Substitutions in a nanobody designed against a tRNA deaminase

The starting design was a 122-residue nanobody modelled against tRNA(adenine(34)) deaminase from Stappiaceae, with CDR1 and CDR2 resting on a helical patch and CDR3 running along the edge of a strand. All structures and effects on binding described here came from computation, not from measurement.

Target sequence: MRALQHIDHHTFMSAALQEAEQAGFAGDLPIGAVVICDGEIVGRGRNRIRSRSDKLRHAEVEALETSRHVRASRHKDCVLYTTTEPCVMCLGTIIMADVRHVFFGLPDPARGGSDMMALVPYAADQIHTYEGGILARDSEQLWRRFEQRLP

Starting nanobody: QVQLVESGGGSVQPGESLRLSCQASGRIYRIYFMAWYRQAPGKQRELVARIDLGGGASYGDSAWGRFTISRDNTRNTVYLQMTSLNVEDTAVYYCNGLIWSSSPYSTLAMYWGRGTQVTVSS

Predicted complex (target, then binder):
């Protein structure tokens, strides 16, 4: 497990939170994600489910799509940060993209990937790092502001 | 904070048995699963056994009915009973778990122990 003990969680989760805030301003769910390779942000994504009328437009998927060329060419473990625990779809996408390290803010007991890893050995075996709680209060504040702006 | 502490490793001869233990410490809301992995020098880490919240157990190919995973619900401890050990079982064995805890803050994370060496030799 290379150098994850020295990774700057605050910097990278803050970048994901910036994406989450922009999603909220656009009327989407306030969820953001970034992909890090070799200490650099190589992909960014935000929820666009409402603004794009597309339920597959999750922050994690976008971050993985925008980072695809760098991930393929570097042959190194990359890391994903997301402001809310990835759902089953996003965890599967993370696994298929060969990303084995996931950091997140708020846990999601109802839809999060933890239940998938508990019941599907393959999924648990593919993920090496899965850690929540990073800047979770900031993610919670974005959710509260988003909910307050609903009619 | 949660720590996974392994014990029970050591050196044995082929055909002998060992029992590994892994205890999860801390204030735990939920253990989603606990597992044993192993890694021999120059090889990739591989799953040996896992046990989920409902008590369902599954095993990696290398464990072929020789190993049994079990848990003690009162002590947050999992065991790996290894029998009929052979030289190919020589490896560092790692405890792994996906755990939601409250100490010092509510944290849902995957944890790894530091590993315990198992050596099988004549």
């Amino acid at each position: 497990m290379r150098a994850l003990q020295h990774i700057d969680h605050h910097t990278f989760m803050s970048a994901a939170l910036q994406e989450a805030e922009q999603a909220g301003f656009a009327g989407d769910l306030p969820i953001g994600a970034v992909v890090i390779c070799d200490g650099e942000i190589v992909g960014r994504g935000r929820n666009r489910i409402r603004s794009r009328s597309d339920k597959l437009r999750h922050a994690e998927v976008e971050a993985l799509e925008t980072s695809r060329h760098v991930r393929a060419s570097r042959h190194k473990d990359c890391v994903l940060y997301t402001t809310t625990e990835p759902c089953v779809m996003c965890l599967g996408t993370i696994i298929m993209a060969d990303v084995r390290h996931v950091f997140f803010g708020l846990p999601d007991p109802a839809r999060g990937g933890s239940d998938m890893m508990a019941l599907v050995p393959y999924a648990a075996d593919q993920i090496h790092t899965y850690e929540g709680g990073i800047l979770a209060r900031d993610s919670e504040q974005l959710w509260r502001r988003f909910e307050q702006r609903l009619p | 904070q949660v720590q996974l502490v392994e014990s029970g490793g050591g050196s044995v001869q082929p055909g002998e048995s060992l029992r590994l233990s892994c205890q999860a410490s801390g204030r735990i809301y939920r253990i989603y699963f606990m597992a044993w992995y192993r890694q021999a020098p120059g090889k990739q880490r591989e799953l040996v056994a896992r046990i989920d919240l409902g008590g369902g157990a599954s095993y990696g190919d290398s464990a072929w009915g020789r190993f049994t995973i079990s848990r003690d619900n009162t002590r947050n401890t999992v065991y790996l009973q290894m029998t009929s050990l052979n030289v190919e079982d020589t490896a560092v064995y790692y405890c792994n778990g996906l755990i939601w805890s409250s100490s010092p803050y509510s944290t849902l994370a995957m944890y790894w122990g530091r590993g315990t060496q198992v050596t099988v030799s004549s």

Residues are numbered sequentially along each chain, not by an antibody scheme. On the helical patch, the nanobody's Arg30 formed a salt bridge with target Asp115, while its Tyr32, Phe33 and Leu98 covered target Ser114, Met117 and Ala118. Nanobody Arg50 hydrogen-bonded to the backbone there, and Tyr37 to target Asp125. At the strand, nanobody Leu108 and Met110 paired backbone to backbone with target Gly132 and Tyr130. This design was the first parent sequence, meaning the best so far, from which each candidate was made and against which it was compared.

The first candidate, Asp52Phe/Leu98Asn/Met110Trp, underperformed badly in silico and yielded no reliable complex. Leu98 had lain against target Ser114, Met117 and Tyr130, and Met110 against target Ile127, His128 and Tyr130. A polar asparagine may have suited the first, largely nonpolar site poorly, and tryptophan may have crowded the second. Asp52 had made only marginal contact.

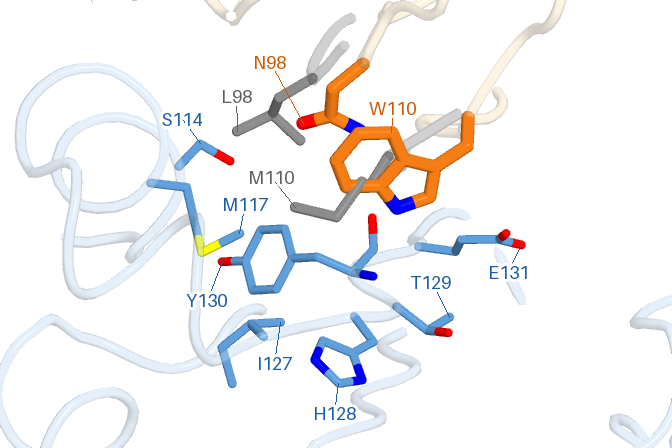
Met110Trp and Leu98Asn near target Met117, Ile127 and Tyr130, with old side chains in gray, new ones in orange and target residues in blue. Dashes in these pictures mark polar contacts in a single prediction; the text goes by what most predictions agree on, which may be fewer bonds.

Arg30Leu/Phe33Leu was predicted to bind far more weakly, with no dependable pose. Leucine could not reproduce the salt bridge from Arg30 to target Asp115, and it offered less surface than the Phe33 ring that had covered target Met117 and Ala124. Either loss could have been responsible.

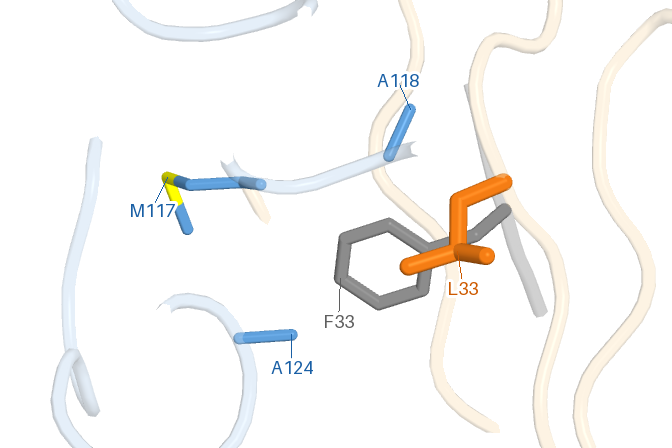
Phe33Leu beside target Met117, Ala118 and Ala124.

With Asp52Asn/Leu108Ile, predicted affinity was much higher, and this became the parent sequence. Where aspartate had only grazed the target, Asn52 hydrogen-bonded to the backbone of target Ala118, plausibly because an amide can donate a hydrogen bond and a carboxylate cannot. Ile108 kept the backbone pairing and the contact with target Pro107, while trading target Phe104 for Ser114 and Tyr130. Nanobody Arg50 exchanged its backbone hydrogen bonds for a salt bridge with target Asp125, which lost its bond to nanobody Tyr37. The gain could not be assigned to either substitution alone.

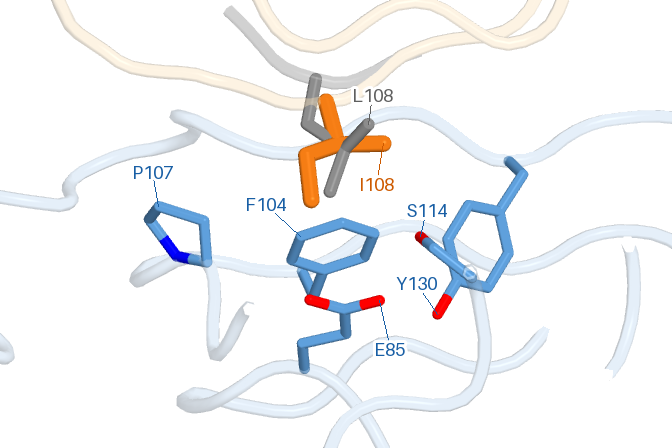
Leu108Ile among target Phe104, Pro107, Ser114 and Tyr130.

Gly55Asp/Ser106Arg underperformed the new parent in silico. Neither charge found a partner: position 55 still made no lasting contact, and Arg106 only brushed target Pro107, as serine had. Elsewhere, nanobody Tyr37 regained its bond to target Asp125 while Arg50 lost its salt bridge, an indirect change that may have contributed.

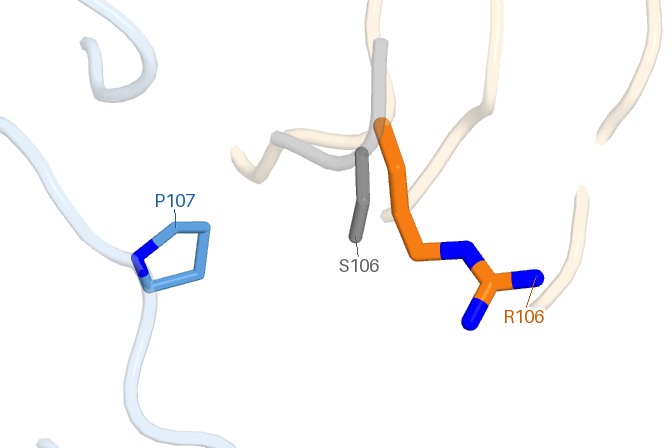
Ser106Arg next to target Pro107.

Predicted affinity was lower for Tyr32Phe/Ile108Lys. Phe32 retained the tyrosine's contacts with target Ser114, Asp115 and Ala118. Lys108 kept the backbone pairing and added a salt bridge to target Glu85 and hydrogen bonds to target Ser114 and the Asp108 backbone, but no longer packed against target Tyr130. These polar contacts may not have repaid the cost of taking a charged group out of water.

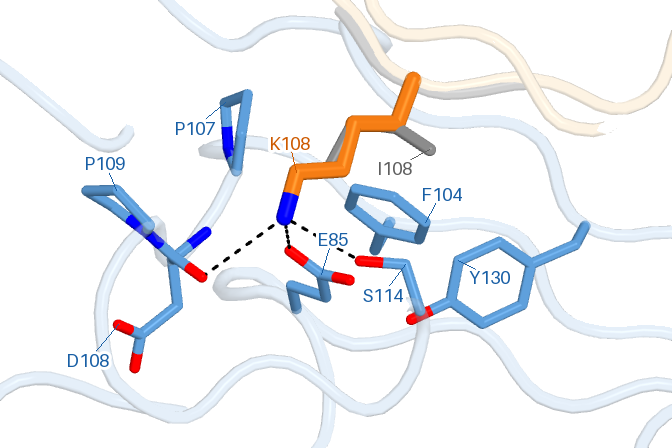
Ile108Lys with target Glu85, Asp108, Ser114 and Tyr130.

Arg50Ile/Ala109Arg/Met110Gln was predicted to bind more weakly than the parent. Arg109 gained a salt bridge to target Glu131, and Gln110 hydrogen-bonded to the backbone of target Ile127, Thr129 and Tyr130. However, Ile50 rested on target Pro121 with no means of pairing with Asp125, and methionine's packing against target Ile127 was gone. Those losses probably outweighed the additions.

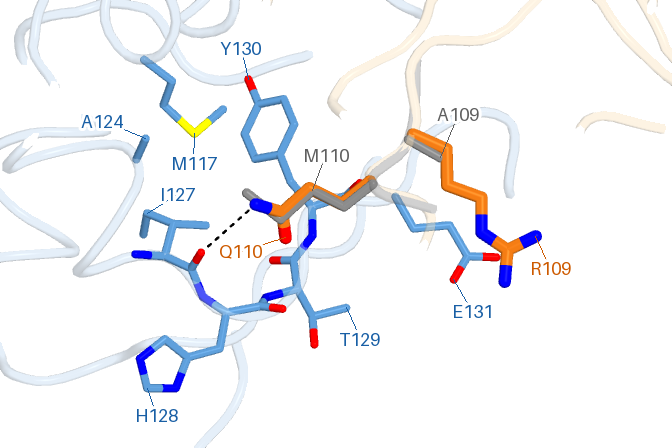
Met110Gln and Ala109Arg along target Ile127, Thr129, Tyr130 and Glu131.

Arg50Val/Thr107Gln/Ala109Arg underperformed by a wide margin in silico and could not be placed with confidence. Valine removed the charge that had paired with target Asp125, and glutamine replaced a threonine that had hydrogen-bonded to the backbone of target Gly132 and Gly133. Arg109 had been accommodated in the previous candidate, so it seemed a less likely sole cause.

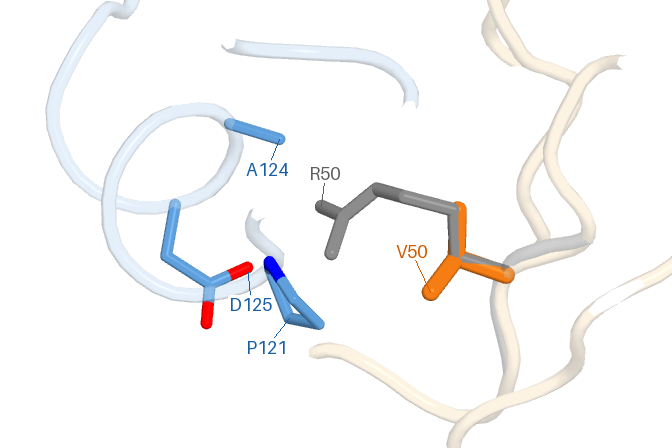
Arg50Val laid onto the parent's pose, near target Pro121, Ala124 and Asp125.

For Arg30His/Ser58Leu, predicted affinity was lower. Leu58 packed against target Pro121, which serine had hardly reached, but the shorter, mostly uncharged His30 did not maintain the salt bridge to target Asp115. The bridge from nanobody Arg50 to target Asp125 disappeared too, and the new nonpolar contact apparently did not compensate.

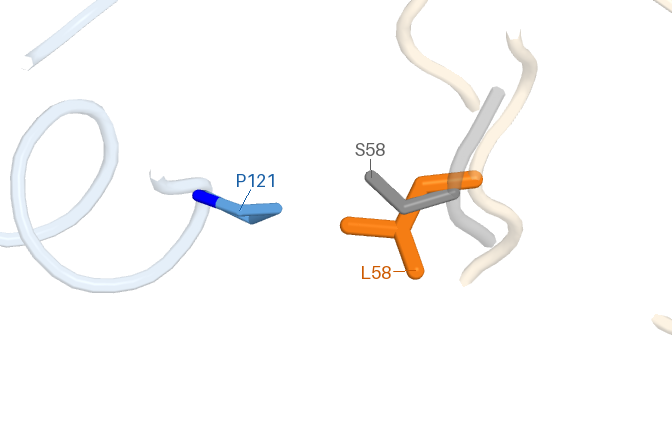
Ser58Leu beside target Pro121.

Tyr32Arg/Tyr105Ala/Thr107Asp was predicted to bind much more weakly, and its pose was unresolved. It removed the aromatic rings that had lain on target Ser114, Asp115 and Ala118 and on target Gly133. It also put a negative charge where Thr107 had met the target backbone, whose carbonyl oxygens would be poor partners for aspartate.

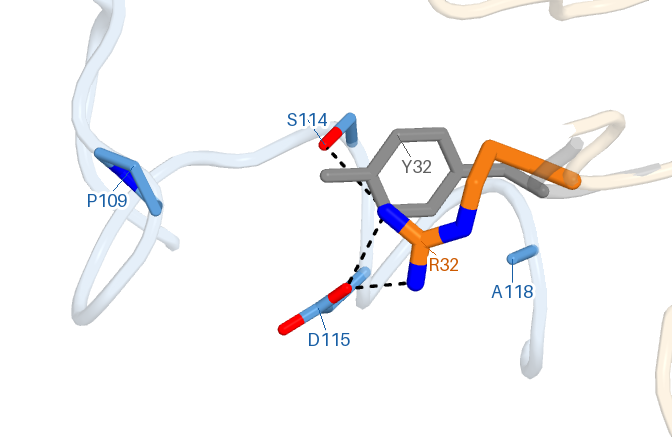
Tyr32Arg near target Ser114, Asp115 and Ala118.

Phe33Lys/Ile108Met fell far below the parent in predicted affinity and gave no trustworthy complex. Lysine brought a charge to the nonpolar patch at target Met117 and Ala124, which seemed the likelier problem. Methionine preserved the hydrophobic character of Ile108 beside target Pro107 and Tyr130, though not its branched shape.

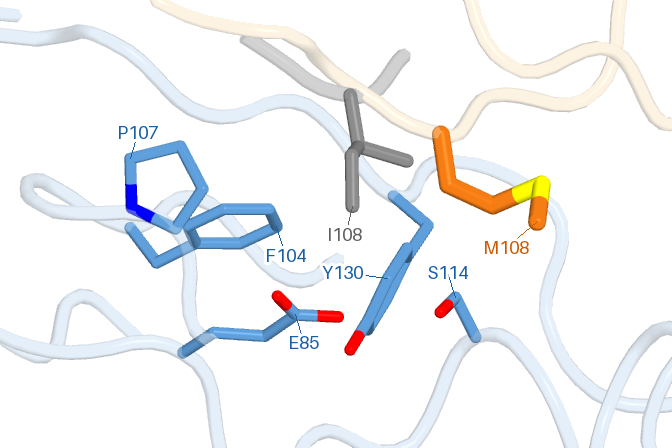
Ile108Met among target Phe104, Pro107, Ser114 and Tyr130.

Tyr32Phe/Arg50Ala/Thr107Val underperformed severely in silico, again without a credible pose. Phe32 had preserved its contacts in an earlier candidate, but this time the Arg50 salt bridge to target Asp125 and the Thr107 hydroxyl near target Gly132 and Gly133 were removed as well. Their separate costs could not be distinguished.

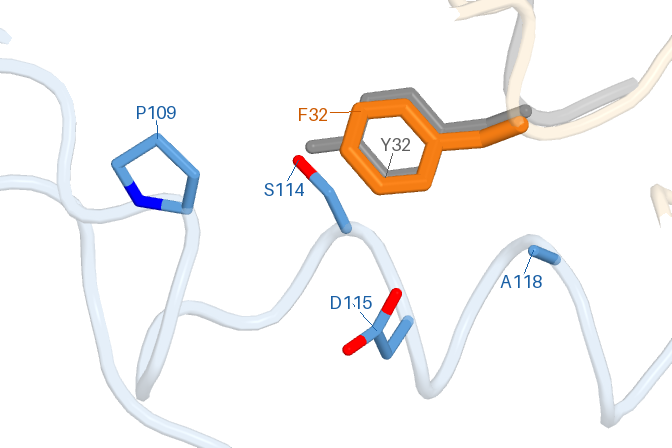
Tyr32Phe against target Ser114, Asp115 and Ala118.

Predicted affinity was much lower with Asn52Asp/Ser106Ala/Ala109Glu, for which no convincing complex emerged. Restoring aspartate removed the amide that had bonded to target Ala118, though the starting design had docked without it. Glu109 replaced an alanine that had touched target Glu131, so repulsion between like charges may have added to the damage. Ser106 had contributed little contact.

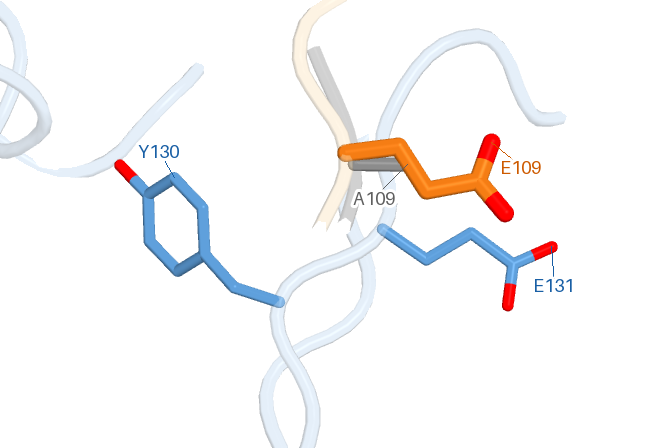
Ala109Glu beside target Tyr130 and Glu131.

Trp100Ala/Met110Phe was predicted to bind more weakly. Alanine could not reach target Pro109, on which tryptophan had rested. Phe110 packed along target Ile127 to Tyr130 but lost the backbone pairing with Tyr130, and nanobody Thr107 lost its hydrogen bonds to the target. Although nanobody Tyr105 picked up contacts with target Leu106, Ala136 and Arg137, CDR3 seemed to have loosened its hold on the strand.

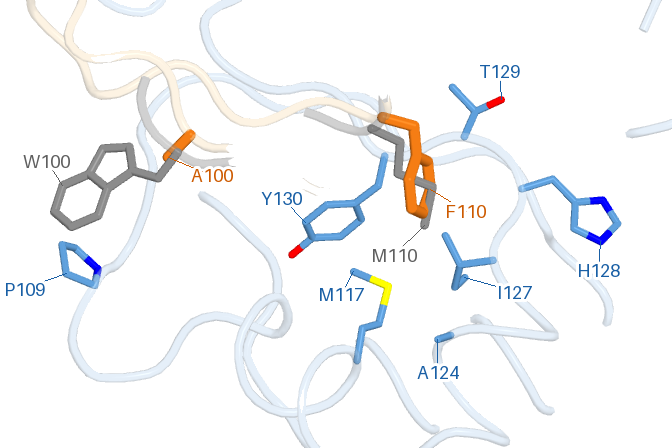
Met110Phe and Trp100Ala with target Pro109, Ile127, His128 and Tyr130.

Tyr32Phe/Tyr105Leu/Thr107Tyr substantially underperformed in silico, although it did yield a pose. Phe32 again kept the same contacts, Leu105 touched target Arg137 instead of Gly133, and Tyr107 lay on target Gly132 and Gly133 without threonine's hydrogen bonds. These modest changes did not readily explain so large a drop.

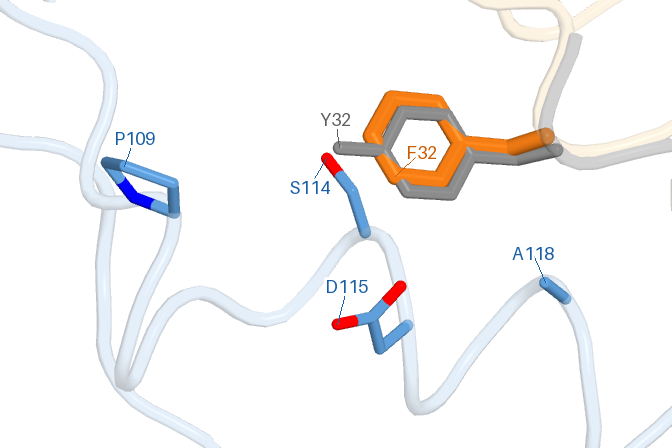
Tyr32Phe over target Ser114, Asp115 and Ala118.

With Leu98Phe/Thr107Gln/Ile108Ala, predicted affinity was lower. Phe98 extended leucine's contacts to target Ala118 and Tyr130, but Ala108 scarcely touched the target and lost its backbone pairing, and Gln107 packed without hydrogen bonding. Nanobody Arg30 also lost its salt bridge, and Tyr32 its contacts with target Ser114 and Asp115, suggesting that the changes in CDR3 had disturbed CDR1.

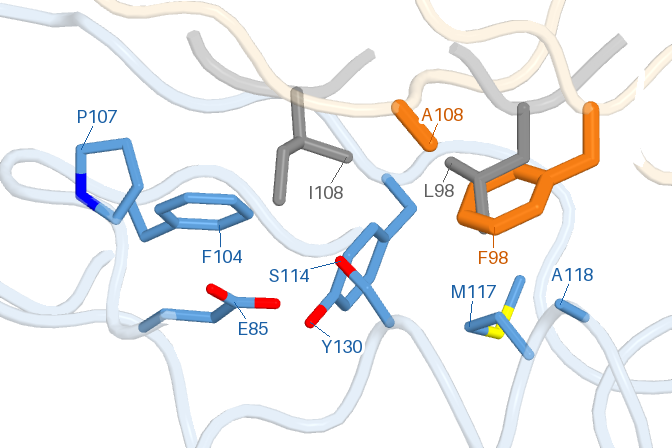
Leu98Phe and Ile108Ala near target Pro107, Ser114, Met117 and Tyr130.

Phe33Lys/Arg50Glu/Ser58Gly was predicted to bind far more weakly and produced no reliable placement. Lysine again replaced the ring covering target Met117, while glutamate reversed the charge facing target Asp125, probably turning attraction into repulsion. Ser58 had only skimmed target Pro121.

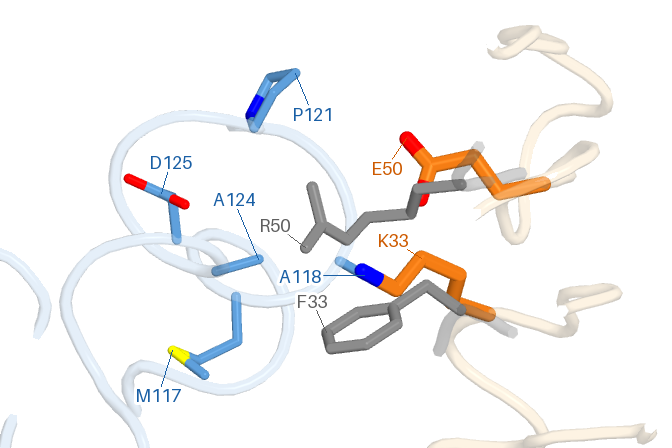
Phe33Lys and Arg50Glu by target Met117, Ala124 and Asp125.

Phe33Ser/Leu98Tyr/Tyr105His underperformed heavily in silico, leaving the pose uncertain. Both Phe33 and Leu98 had packed against target Met117, so a small polar serine and a larger, hydroxyl-bearing tyrosine may have spoiled that cluster from both sides. Histidine also reduced the size of the ring that had lain on target Gly133.

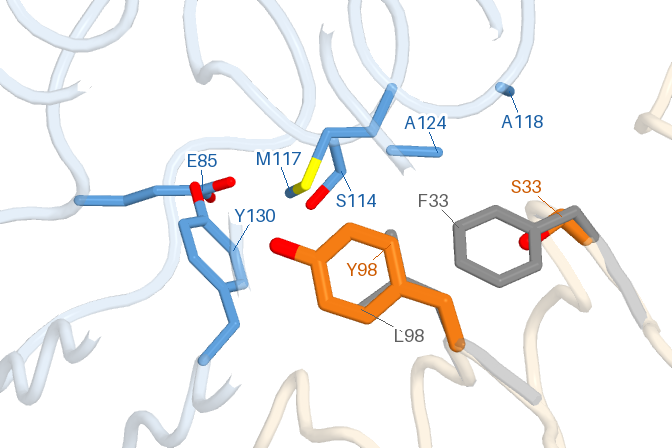
Leu98Tyr and Phe33Ser laid onto the parent's pose, around target Ser114, Met117, Ala124 and Tyr130.

Leu53Phe/Gly54Leu/Thr107Ile was predicted to bind more tightly and became the parent sequence. Positions 53 and 54 had made no lasting contact, but now Phe53 packed on target Ala118 and Leu119, and Leu54 on Leu119. Ile107 touched target Gly133 without threonine's hydrogen bonds, so those bonds were dispensable in this setting. Nanobody Ile108 traded target Ser114 for Phe104, and Trp112 met target Met1. The added hydrophobic coverage was a plausible source of the gain, although no substitution was tested alone.

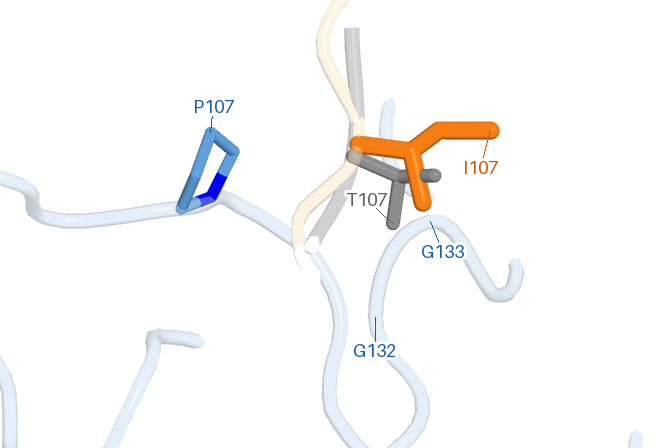
Thr107Ile beside target Pro107, Gly132 and Gly133.

The best design overall therefore carried Asp52Asn/Leu53Phe/Gly54Leu/Thr107Ile/Leu108Ile. It far outperformed the starting design in silico, and its interface was predicted with confidence.

Final nanobody: QVQLVESGGGSVQPGESLRLSCQASGRIYRIYFMAWYRQAPGKQRELVARINFLGGASYGDSAWGRFTISRDNTRNTVYLQMTSLNVEDTAVYYCNGLIWSSSPYSIIAMYWGRGTQVTVSS

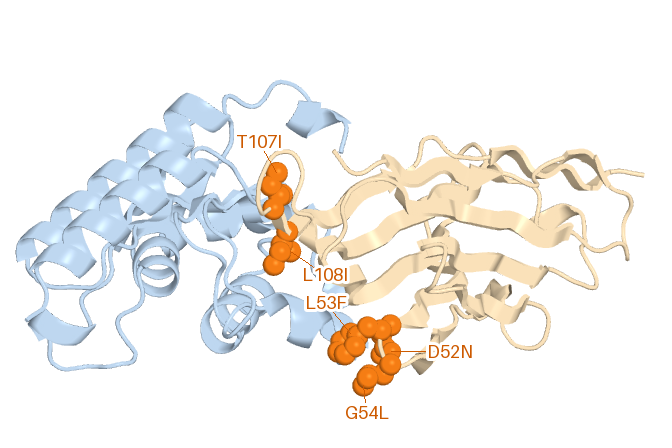
The final complex, with the target in pale blue, the nanobody in pale orange and side chains that differ from the start as orange spheres.

On this target, the predictions favored broad nonpolar coverage of the helical patch, flanked by salt bridges. The nanobody's Tyr32, Phe33 and Leu98 covered target Ser114, Met117 and Ala118, and large hydrophobic residues at 53 and 54 extended the coverage to target Leu119. Arginines at 30 and 50 matched target Asp115 and Asp125, and a neutral amide at 52 suited the target Ala118 backbone. Along the strand, the models favored backbone pairing from nanobody positions 108 and 110 to target Gly132 and Tyr130, with isoleucine and methionine providing the packing. Nanobody Trp100 on target Pro109, and Tyr105 and Ile107 on target Gly133, supported CDR3 on either side.

The predictions argued most consistently against replacing nanobody Phe33, Arg50 or Tyr32, and also against losing Arg30, shrinking position 108 or placing an acid opposite target Glu131. Because substitutions always came in groups, these preferences remained inferences. Candidates that gained salt bridges or hydrogen bonds while giving up hydrophobic packing had lower predicted affinity, so the models favored keeping the existing contacts and extending them onto neighboring nonpolar surface.